# Changing a nanobody against a PaREP1 family protein, round by round

The surface that the nanobody covers is mostly helical and strongly basic. Lysines and arginines crowd it, a few tryptophans and a leucine offer greasy patches between them, and the target's N-terminal loop lies along one edge. The target is a PaREP1 family protein from Sulfolobaceae, and the sequence shown may be one domain of it. Structures and binding changes alike are computed: each variant is judged by how a structure prediction model rates its interface, and nothing has been measured in the laboratory.

Target sequence: MPIRDEQTYAKMSYNDFKVAFERLKRGELKLSAWRAYKSLRRMLQSLAMKYDLHRKDTPCAVPKNCMIRVAEELEKYYNGITEMTREALRLFDEWKENYARREDIIKLLKELRFEWISSHLTKEEMNEIEEIKKELENL

Starting nanobody: EVQLVESGGGLVQTGGSLRLSCTASGSISGIPFMGWYRQVPGTQYELVAGIVIKESPDYEDSVKGRFTISRDNAKNTLYLQMNSLKPEDTGMYYCAGESDLWPRESWGQGTQVTVSS

Backbone model:
Amino acid sequence: MPIRDEQTYAKMSYNDFKVAFERLKRGELKLSAWRAYKSLRRMLQSLAMKYDLHRKDTPCAVPKNCMIRVAEELEKYYNGITEMTREALRLFDEWKENYARREDIIKLLKELRFEWISSHLTKEEMNEIEEIKKELENL
Amino acid sequence: EVQLVESGGGLVQTGGSLRLSCTASGSISGIPFMGWYRQVPGTQYELVAGIVIKESPDYEDSVKGRFTISRDNAKNTLYLQMNSLKPEDTGMYYCAGESDLWPRESWGQGTQVTVSS
């Protein structure tokens, strides 16, 4: 089983964010939506481990069916994380139903708060995120 | 819980080929996503190839044209055909899947691929 920890999830979140943006620019909306959803989910998994809200009996820190409950517990530390989680789950549902709304992808990517996991990211990685967010404002 | 078991890794020379298999303990029909991740030493996990239902397969840029992902729903097996292997492809390869029908994201134990020069 792959080792899962706060930093690994944070790095996966960052990578999924970059790929989601790359797919969005290529017009590959369903692939972008899936990666945007995963970016949020990986961030949530990282934060859940920080606050001991993850499941300890499995390598999967936050199952999909627990995401809202975990987000609600985290809301007191991270204002807006519950609604952001609902937006990510909306993208998952769109993707599962074989579509993806471009505006929903852009909204989530703009709203993702990598400051919340920045202790696990390098300065260069944070700079790349900010560059992507500037480009998202022009879309 | 669906269990995933990878096989087919090994040692191969540059330019060689390997075929990885990932057999699931349950049905993979209708599963929205299955894919292969790898961890090259000193790097993060990356999605090498994925199948999203009703989409063309998605490949990481460095493997496009060399790797082919496929799945056989009748055998509950996901494949990764790896051709023109390079030393940079050396790493641990994991099969993974996610679905509403599975209680959690499933990952295999990994299979080692080593490409010698």

Residues are numbered sequentially along each chain, so the nanobody numbers do not follow a standard antibody scheme.

In the starting model, acidic nanobody residues answer the basic surface. E105 and E98 in CDR3 pair with target K38, E105 also with R42 and E98 also with R41. D58 in CDR2 pairs with target R23, and framework D61 with R26. The greasy contacts come from P32 and F33 in CDR1, which sit against target W95, F33 also reaching W34, and from V52 in CDR2, which packs on L31 and W95. Framework residues Y45, Y94 and W107 cover the target's N-terminal end around P2. This starting design is the first reference. Each round makes one change to the current reference, and a change is carried forward only if the prediction improves.

Round 1. The change is K54G, in CDR2. K54 lays its long side chain against target N98, at the rim of the interface. The variant is predicted to bind more weakly, and the reference stays as it is. The model does not settle on a dependable arrangement for it, so there are no new contacts to read. Glycine has no side chain to rest on N98, which may be part of the loss, though one rim contact is a thin explanation.

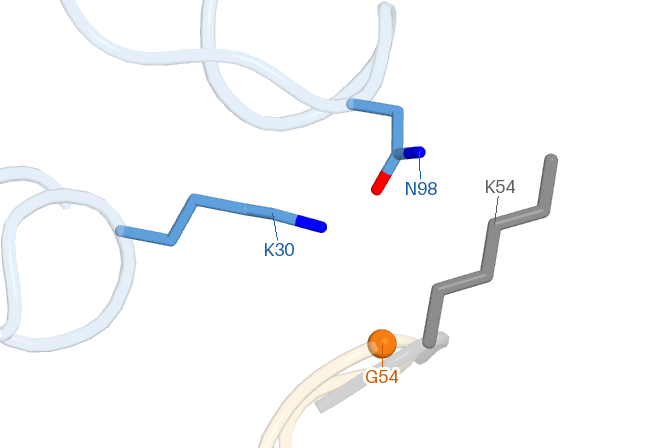
Close-up of K54G, with the old side chain in gray, the new one in orange and target residues K30 and N98 in blue. Only one of the repeated predictions is pictured each time, with dashes for its possible hydrogen bonds; the description keeps to bonds found in a majority of the models.

Round 2. Y59H alters the end of CDR2. In the reference, Y59 makes only marginal contact with target R23. The modelled interaction gets much weaker, and the change is dropped. Again no trustworthy arrangement emerges. So slight a contact does not account for so large a loss, and the cause stays open.

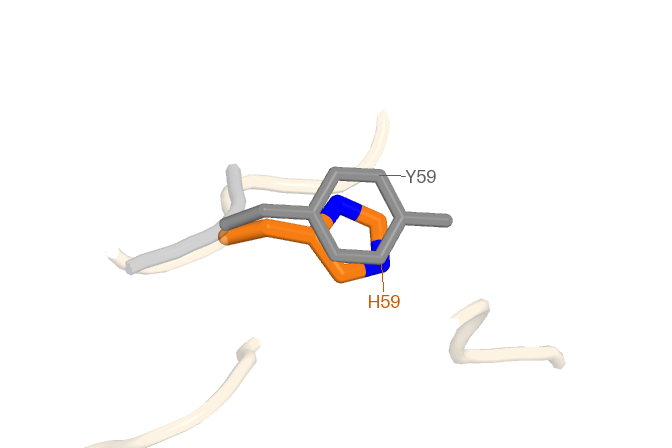
Close-up of Y59H, where no target residue is close enough to be drawn.

Round 3. At E55, also in CDR2, the change is E55H. The glutamate packs on target K30 and forms a salt bridge with it. The prediction hardly moves, and the reference is kept. H55 still rests on K30 and now reaches L31 as well, while the salt bridge at this position is gone; elsewhere, D100 loses its salt bridge with target K64. The added contact with L31 may offset the lost charge pairing.

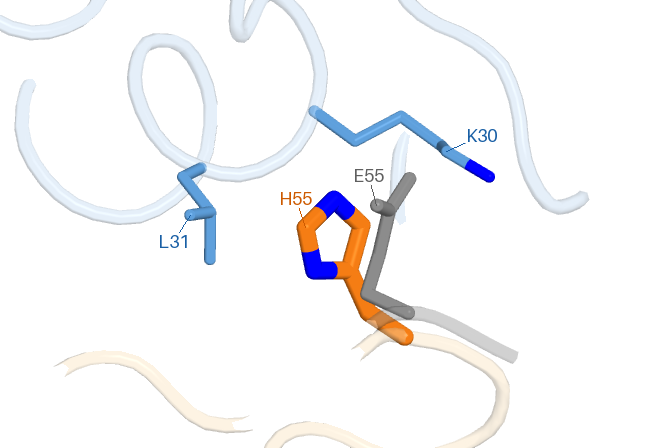
Close-up of E55H, with target residues K30 and L31.

Round 4. E105M falls in CDR3, where E105 forms salt bridges with target K38 and R42. The variant is predicted to bind far more weakly, so E105 stays. The model offers no reliable placement for M105. The likely reason is charge: methionine is neutral and cannot pair with the two basic residues.

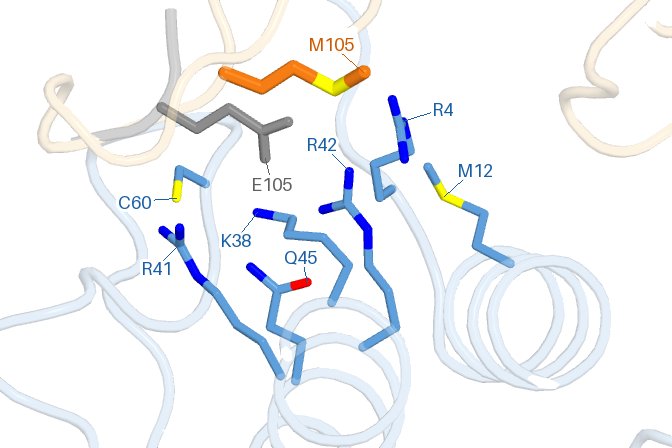
Close-up of E105M, with target residues R4, M12, K38, R41, R42, Q45 and C60.

Round 5. In CDR1 the change is P32N. P32 packs on target W95 and makes no polar contact. The modelled interaction gets much stronger, and P32N is carried into the new reference. N32 keeps the packing on W95, and adds both packing on K96 and an H-bond to it. This comes even though nanobody D100 loses its salt bridge with target K64 and its packing on F92. The amide side chain of asparagine can hydrogen-bond where that of proline cannot, which probably contributes to the gain.

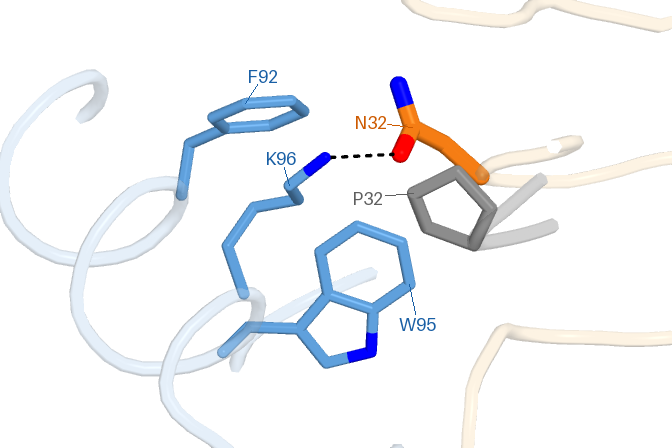
Close-up of P32N, with target residues F92, W95 and K96.

Round 6. With N32 in place, I53G swaps a bulky CDR2 residue for the smallest one. I53 packs on target W95. The variant is predicted to bind more tightly and becomes the reference, now carrying P32N+I53G. G53 makes only fleeting contact with W95, and two other contacts disappear: K54 with target N98, and W107 with P2. The contacts alone would suggest a loss, so the benefit may lie in size, with less bulk beside the tryptophan.

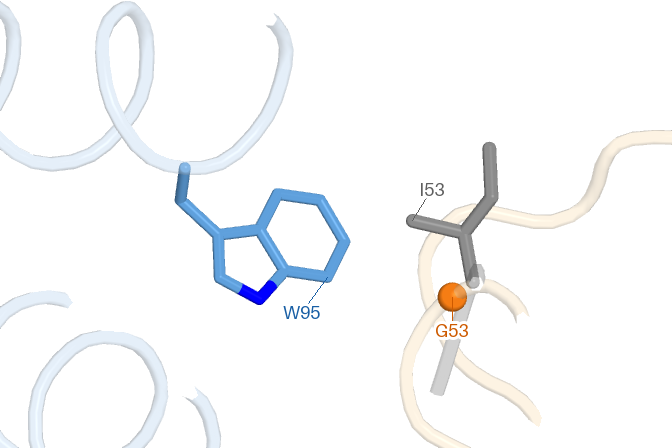
Close-up of I53G, with target residue W95.

Round 7. F33I exchanges an aromatic CDR1 residue for a branched aliphatic one. In the current reference, F33 packs on target W34. The modelled interaction gets weaker, and F33 is retained. I33 still packs on W34, and W107 regains P2, but nanobody Y37 loses both its packing on target M12 and its H-bond to R42. Those losses at Y37 are the clearest difference, although why this change would cause them is not evident.

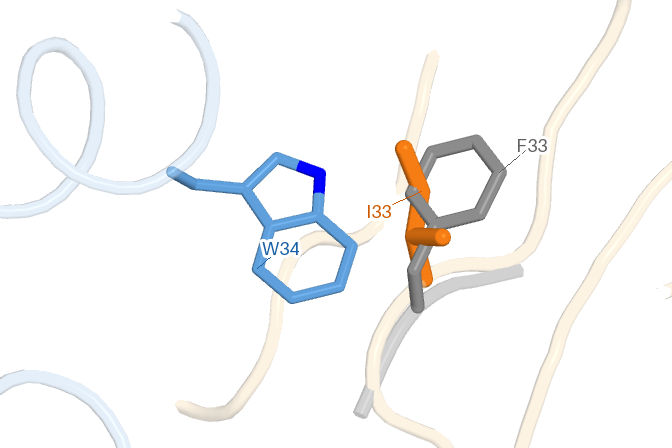
Close-up of F33I, with target residue W34.

Round 8. The same position now receives a polar residue, F33N, in place of the phenylalanine that sits against target W34. The prediction drops sharply, and the reference does not change. N33 touches both W34 and W95, and D100 and W107 pick up contacts with K96 and P2. Against that, N32 loses its H-bond to target K96 and Y37 its H-bond to R42. A polar side chain is probably a poor match for this greasy spot, even when it stays in contact.

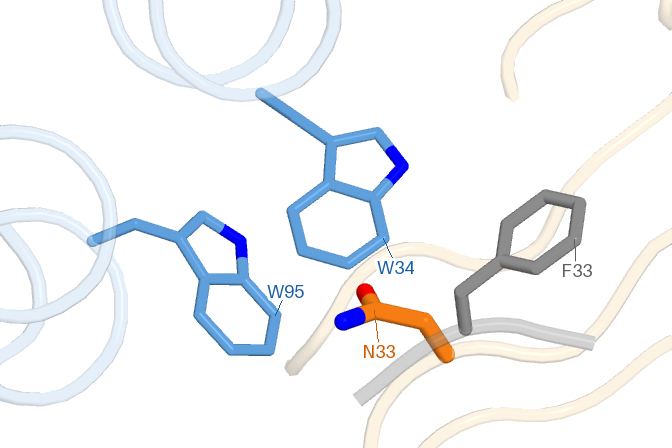
Close-up of F33N, with target residues W34 and W95.

Round 9. E105L returns to CDR3. E105 holds its salt bridges with target K38 and R42 and also packs on C60. This variant is predicted to bind far more weakly and is set aside. L105 only grazes C60, N32 loses its H-bond to K96, and nanobody E98 loses its packing on target W34. As with methionine, the missing negative charge is the likeliest reason.

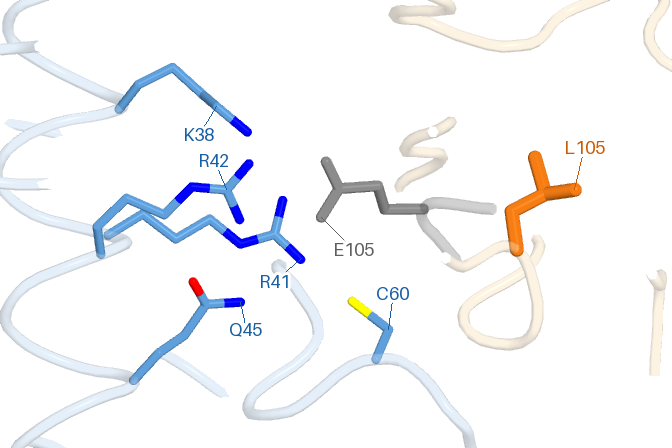
Close-up of E105L, with target residues K38, R41, R42, Q45 and C60.

Round 10. G53V puts a medium-sized greasy side chain at the CDR2 position where glycine makes only slight contact with target W95. The modelled interaction gets weaker, so G53 remains. V53 does pack on W95, and K54 and W107 recover their contacts with N98 and P2. More contact therefore goes with a poorer prediction, which fits the idea that bulk is unwelcome here.

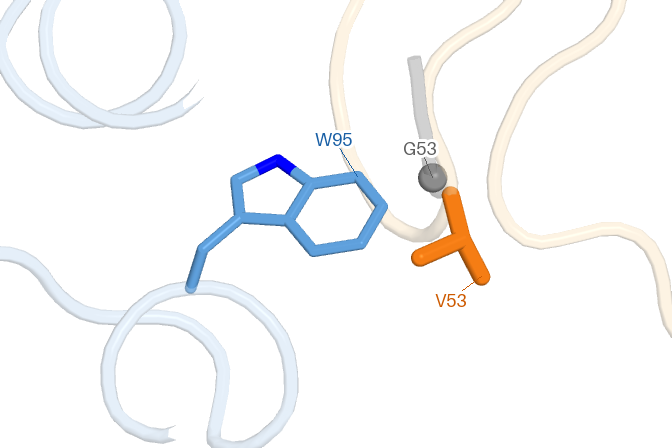
Close-up of G53V, with target residue W95.

Round 11. F33L trades the phenylalanine that packs on target W34 for a flexible aliphatic residue. The outcome is close to even, and F33 stays in the reference. L33 packs on W34 just as F33 does. A greasy side chain seems to be enough here without an aromatic ring, although the weaker result with isoleucine suggests that its shape matters too.

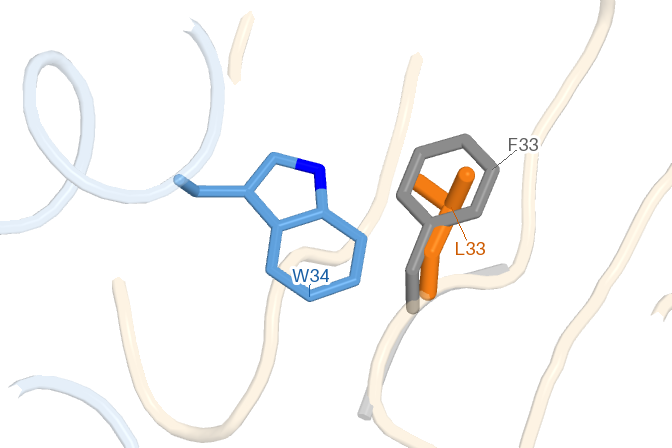
Close-up of F33L, with target residue W34.

Round 12. E55D shortens the acidic side chain in CDR2 that packs on target K30 and forms a salt bridge with it. The variant is predicted to bind more tightly, and the reference now carries P32N+I53G+E55D. Yet D55 keeps no lasting contact with the target, and the salt bridge with K30 is gone. The contacts do not explain this gain; they show only that the pairing with K30 is not essential to the prediction.

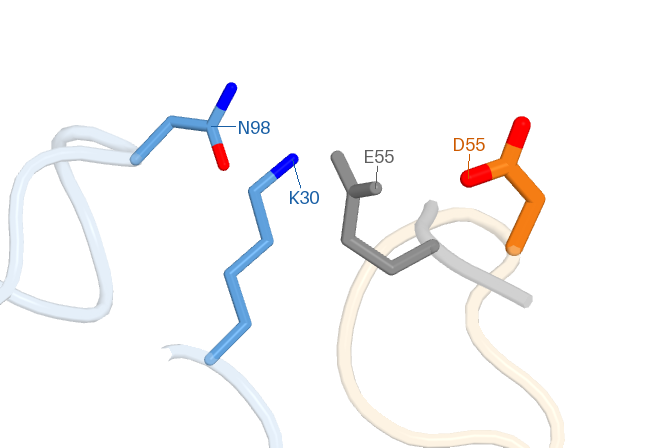
Close-up of E55D, with target residues K30 and N98.

Round 13. P57A trims a CDR2 proline that lies at the edge of contact with target L31. The prediction stays level, and P57 is kept. A57 has the same faint contact with L31. With so little touching the target before or after, a neutral result is unsurprising.

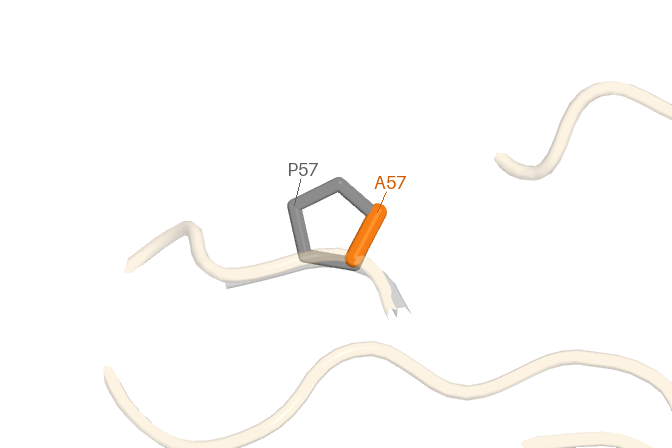
Close-up of P57A, where no target residue is close enough to be drawn.

Round 14. D58G removes a whole side chain from CDR2. In the current reference, D58 forms salt bridges with target R23 and R35 and packs on L31. The modelled interaction gets much weaker, and D58 stays. G58 has no steady contact with the target, and the nanobody settles in a different pose. Losing the negative charge that faces two arginines is the probable cause.

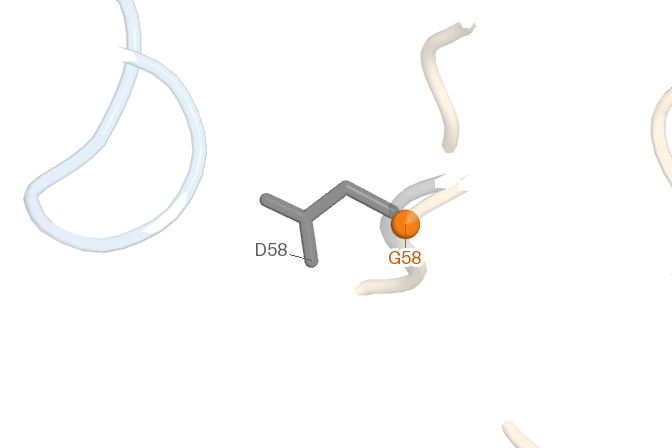
Close-up of D58G, with the old nanobody laid onto the new pose and no target residue close enough to be drawn.

Round 15. D58Y places a large aromatic residue where D58 pairs with target R23 and R35 and packs on L31. The variant is predicted to bind far more weakly, and the aspartate is kept once more. The pose shifts, so that Y58 packs on target D5 and forms an H-bond with it, while N32 loses its contacts with W34, W95 and K96. Tyrosine brings new contacts, but it cannot supply the negative charge that the two arginines appear to favor.

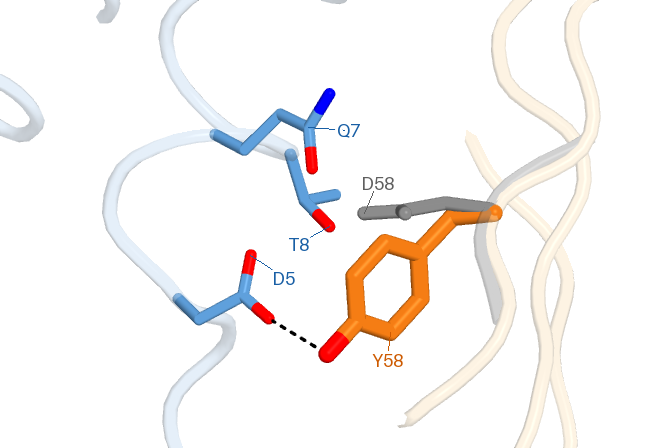
Close-up of D58Y, with the old nanobody laid onto the new pose and target residues D5, Q7 and T8.

Round 16. G30A adds a single methyl group in CDR1, where G30 comes only marginally near target K96. The prediction is essentially unchanged, and G30 remains. A30 sits just as lightly by K96, in keeping with so small a change at the margin of the interface.

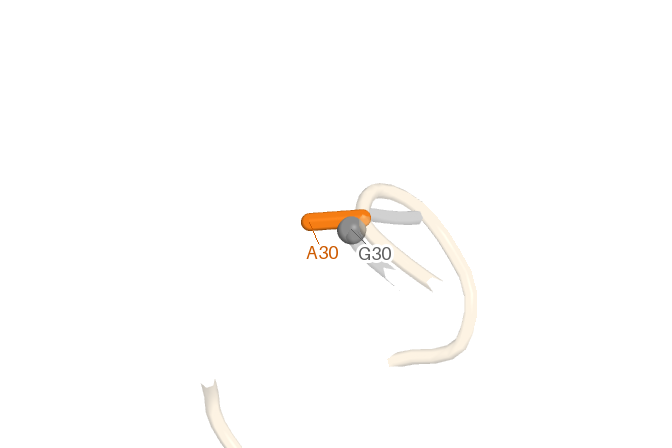
Close-up of G30A, where no target residue is close enough to be drawn.

Round 17. E105R reverses the charge at the CDR3 position that forms salt bridges with target K38 and R42. The modelled interaction gets much weaker, and E105 holds its place. No dependable arrangement is found for R105. A positive side chain facing a lysine and an arginine should be repelled, which is the likely reason.

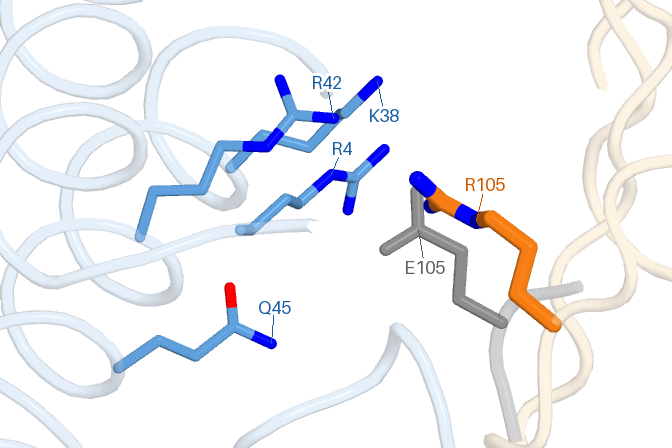
Close-up of E105R, with target residues R4, K38, R42 and Q45.

Round 18. G30I puts a much larger greasy residue at the CDR1 position that just brushes target K96. The outcome again comes out about even, and the reference is not replaced. I30 makes no steady contact with the target. Elsewhere, W107 loses its packing on I3, and nanobody D61 comes close to target E22, which has the same charge. The position seems to face the target too loosely for side-chain size to matter much.

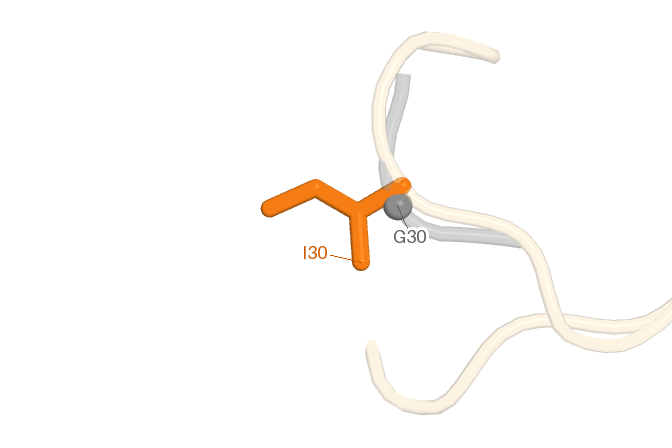
Close-up of G30I, where no target residue is close enough to be drawn.

The best design overall is therefore the reference set in round 12, P32N+I53G+E55D. It is predicted to bind much more tightly than the starting nanobody, and the model is confident of its interface.

Final nanobody: EVQLVESGGGLVQTGGSLRLSCTASGSISGINFMGWYRQVPGTQYELVAGIVGKDSPDYEDSVKGRFTISRDNAKNTLYLQMNSLKPEDTGMYYCAGESDLWPRESWGQGTQVTVSS

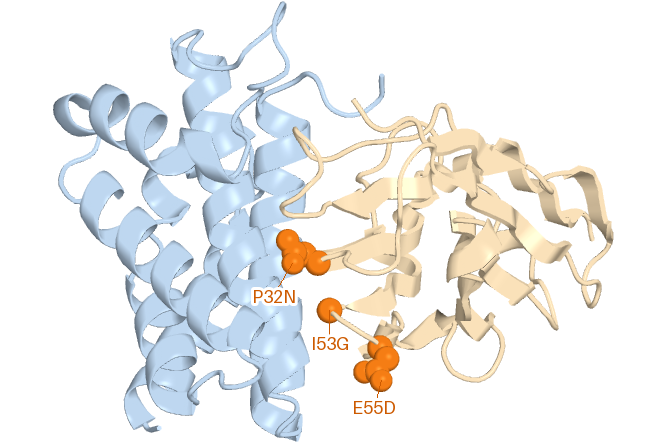
The whole final complex, with the target in pale blue, the nanobody in pale orange, and the side chains that differ from the start as orange spheres.

What this target wants from a binder, as far as the predictions go, is negative charge in the right places. E105 is the clearest case: it faces target K38 and R42, and methionine, leucine and arginine all cost a great deal there. D58, facing R23 and R35, is similar, since neither glycine nor tyrosine can replace it. E98, D61 and D100 also pair with basic target residues in the final model, but none of them was varied, so their importance is only suggested.

Between the charges, the predictions favor a greasy side chain at position 33 against target W34. Phenylalanine and leucine do about equally well, isoleucine is weaker and asparagine much weaker. Position 32 prefers asparagine to proline; in the final model N32 packs on W34, F92 and W95 and forms an H-bond with K96. Position 53, beside W95, favors glycine over both isoleucine and valine, so filling that space is best avoided.

Other lessons are less certain. At position 55, aspartate improves on glutamate without any steady contact to explain it, while histidine, tried in the starting design, makes little difference. Y59 and K54 are best left alone: histidine at 59 is very costly and glycine at 54 moderately so, for reasons the contacts do not make clear. In the final model Y59 forms an H-bond to target R23 through its backbone, so its side chain may matter in some less direct way. Positions 30 and 57 tolerate the changes tried and offer little to gain.

The broader lesson is that counting contacts can mislead. On this surface the predictions favor keeping acids opposite the basic residues, a greasy residue on W34 and little bulk at position 53, even where a larger side chain would touch more of the target.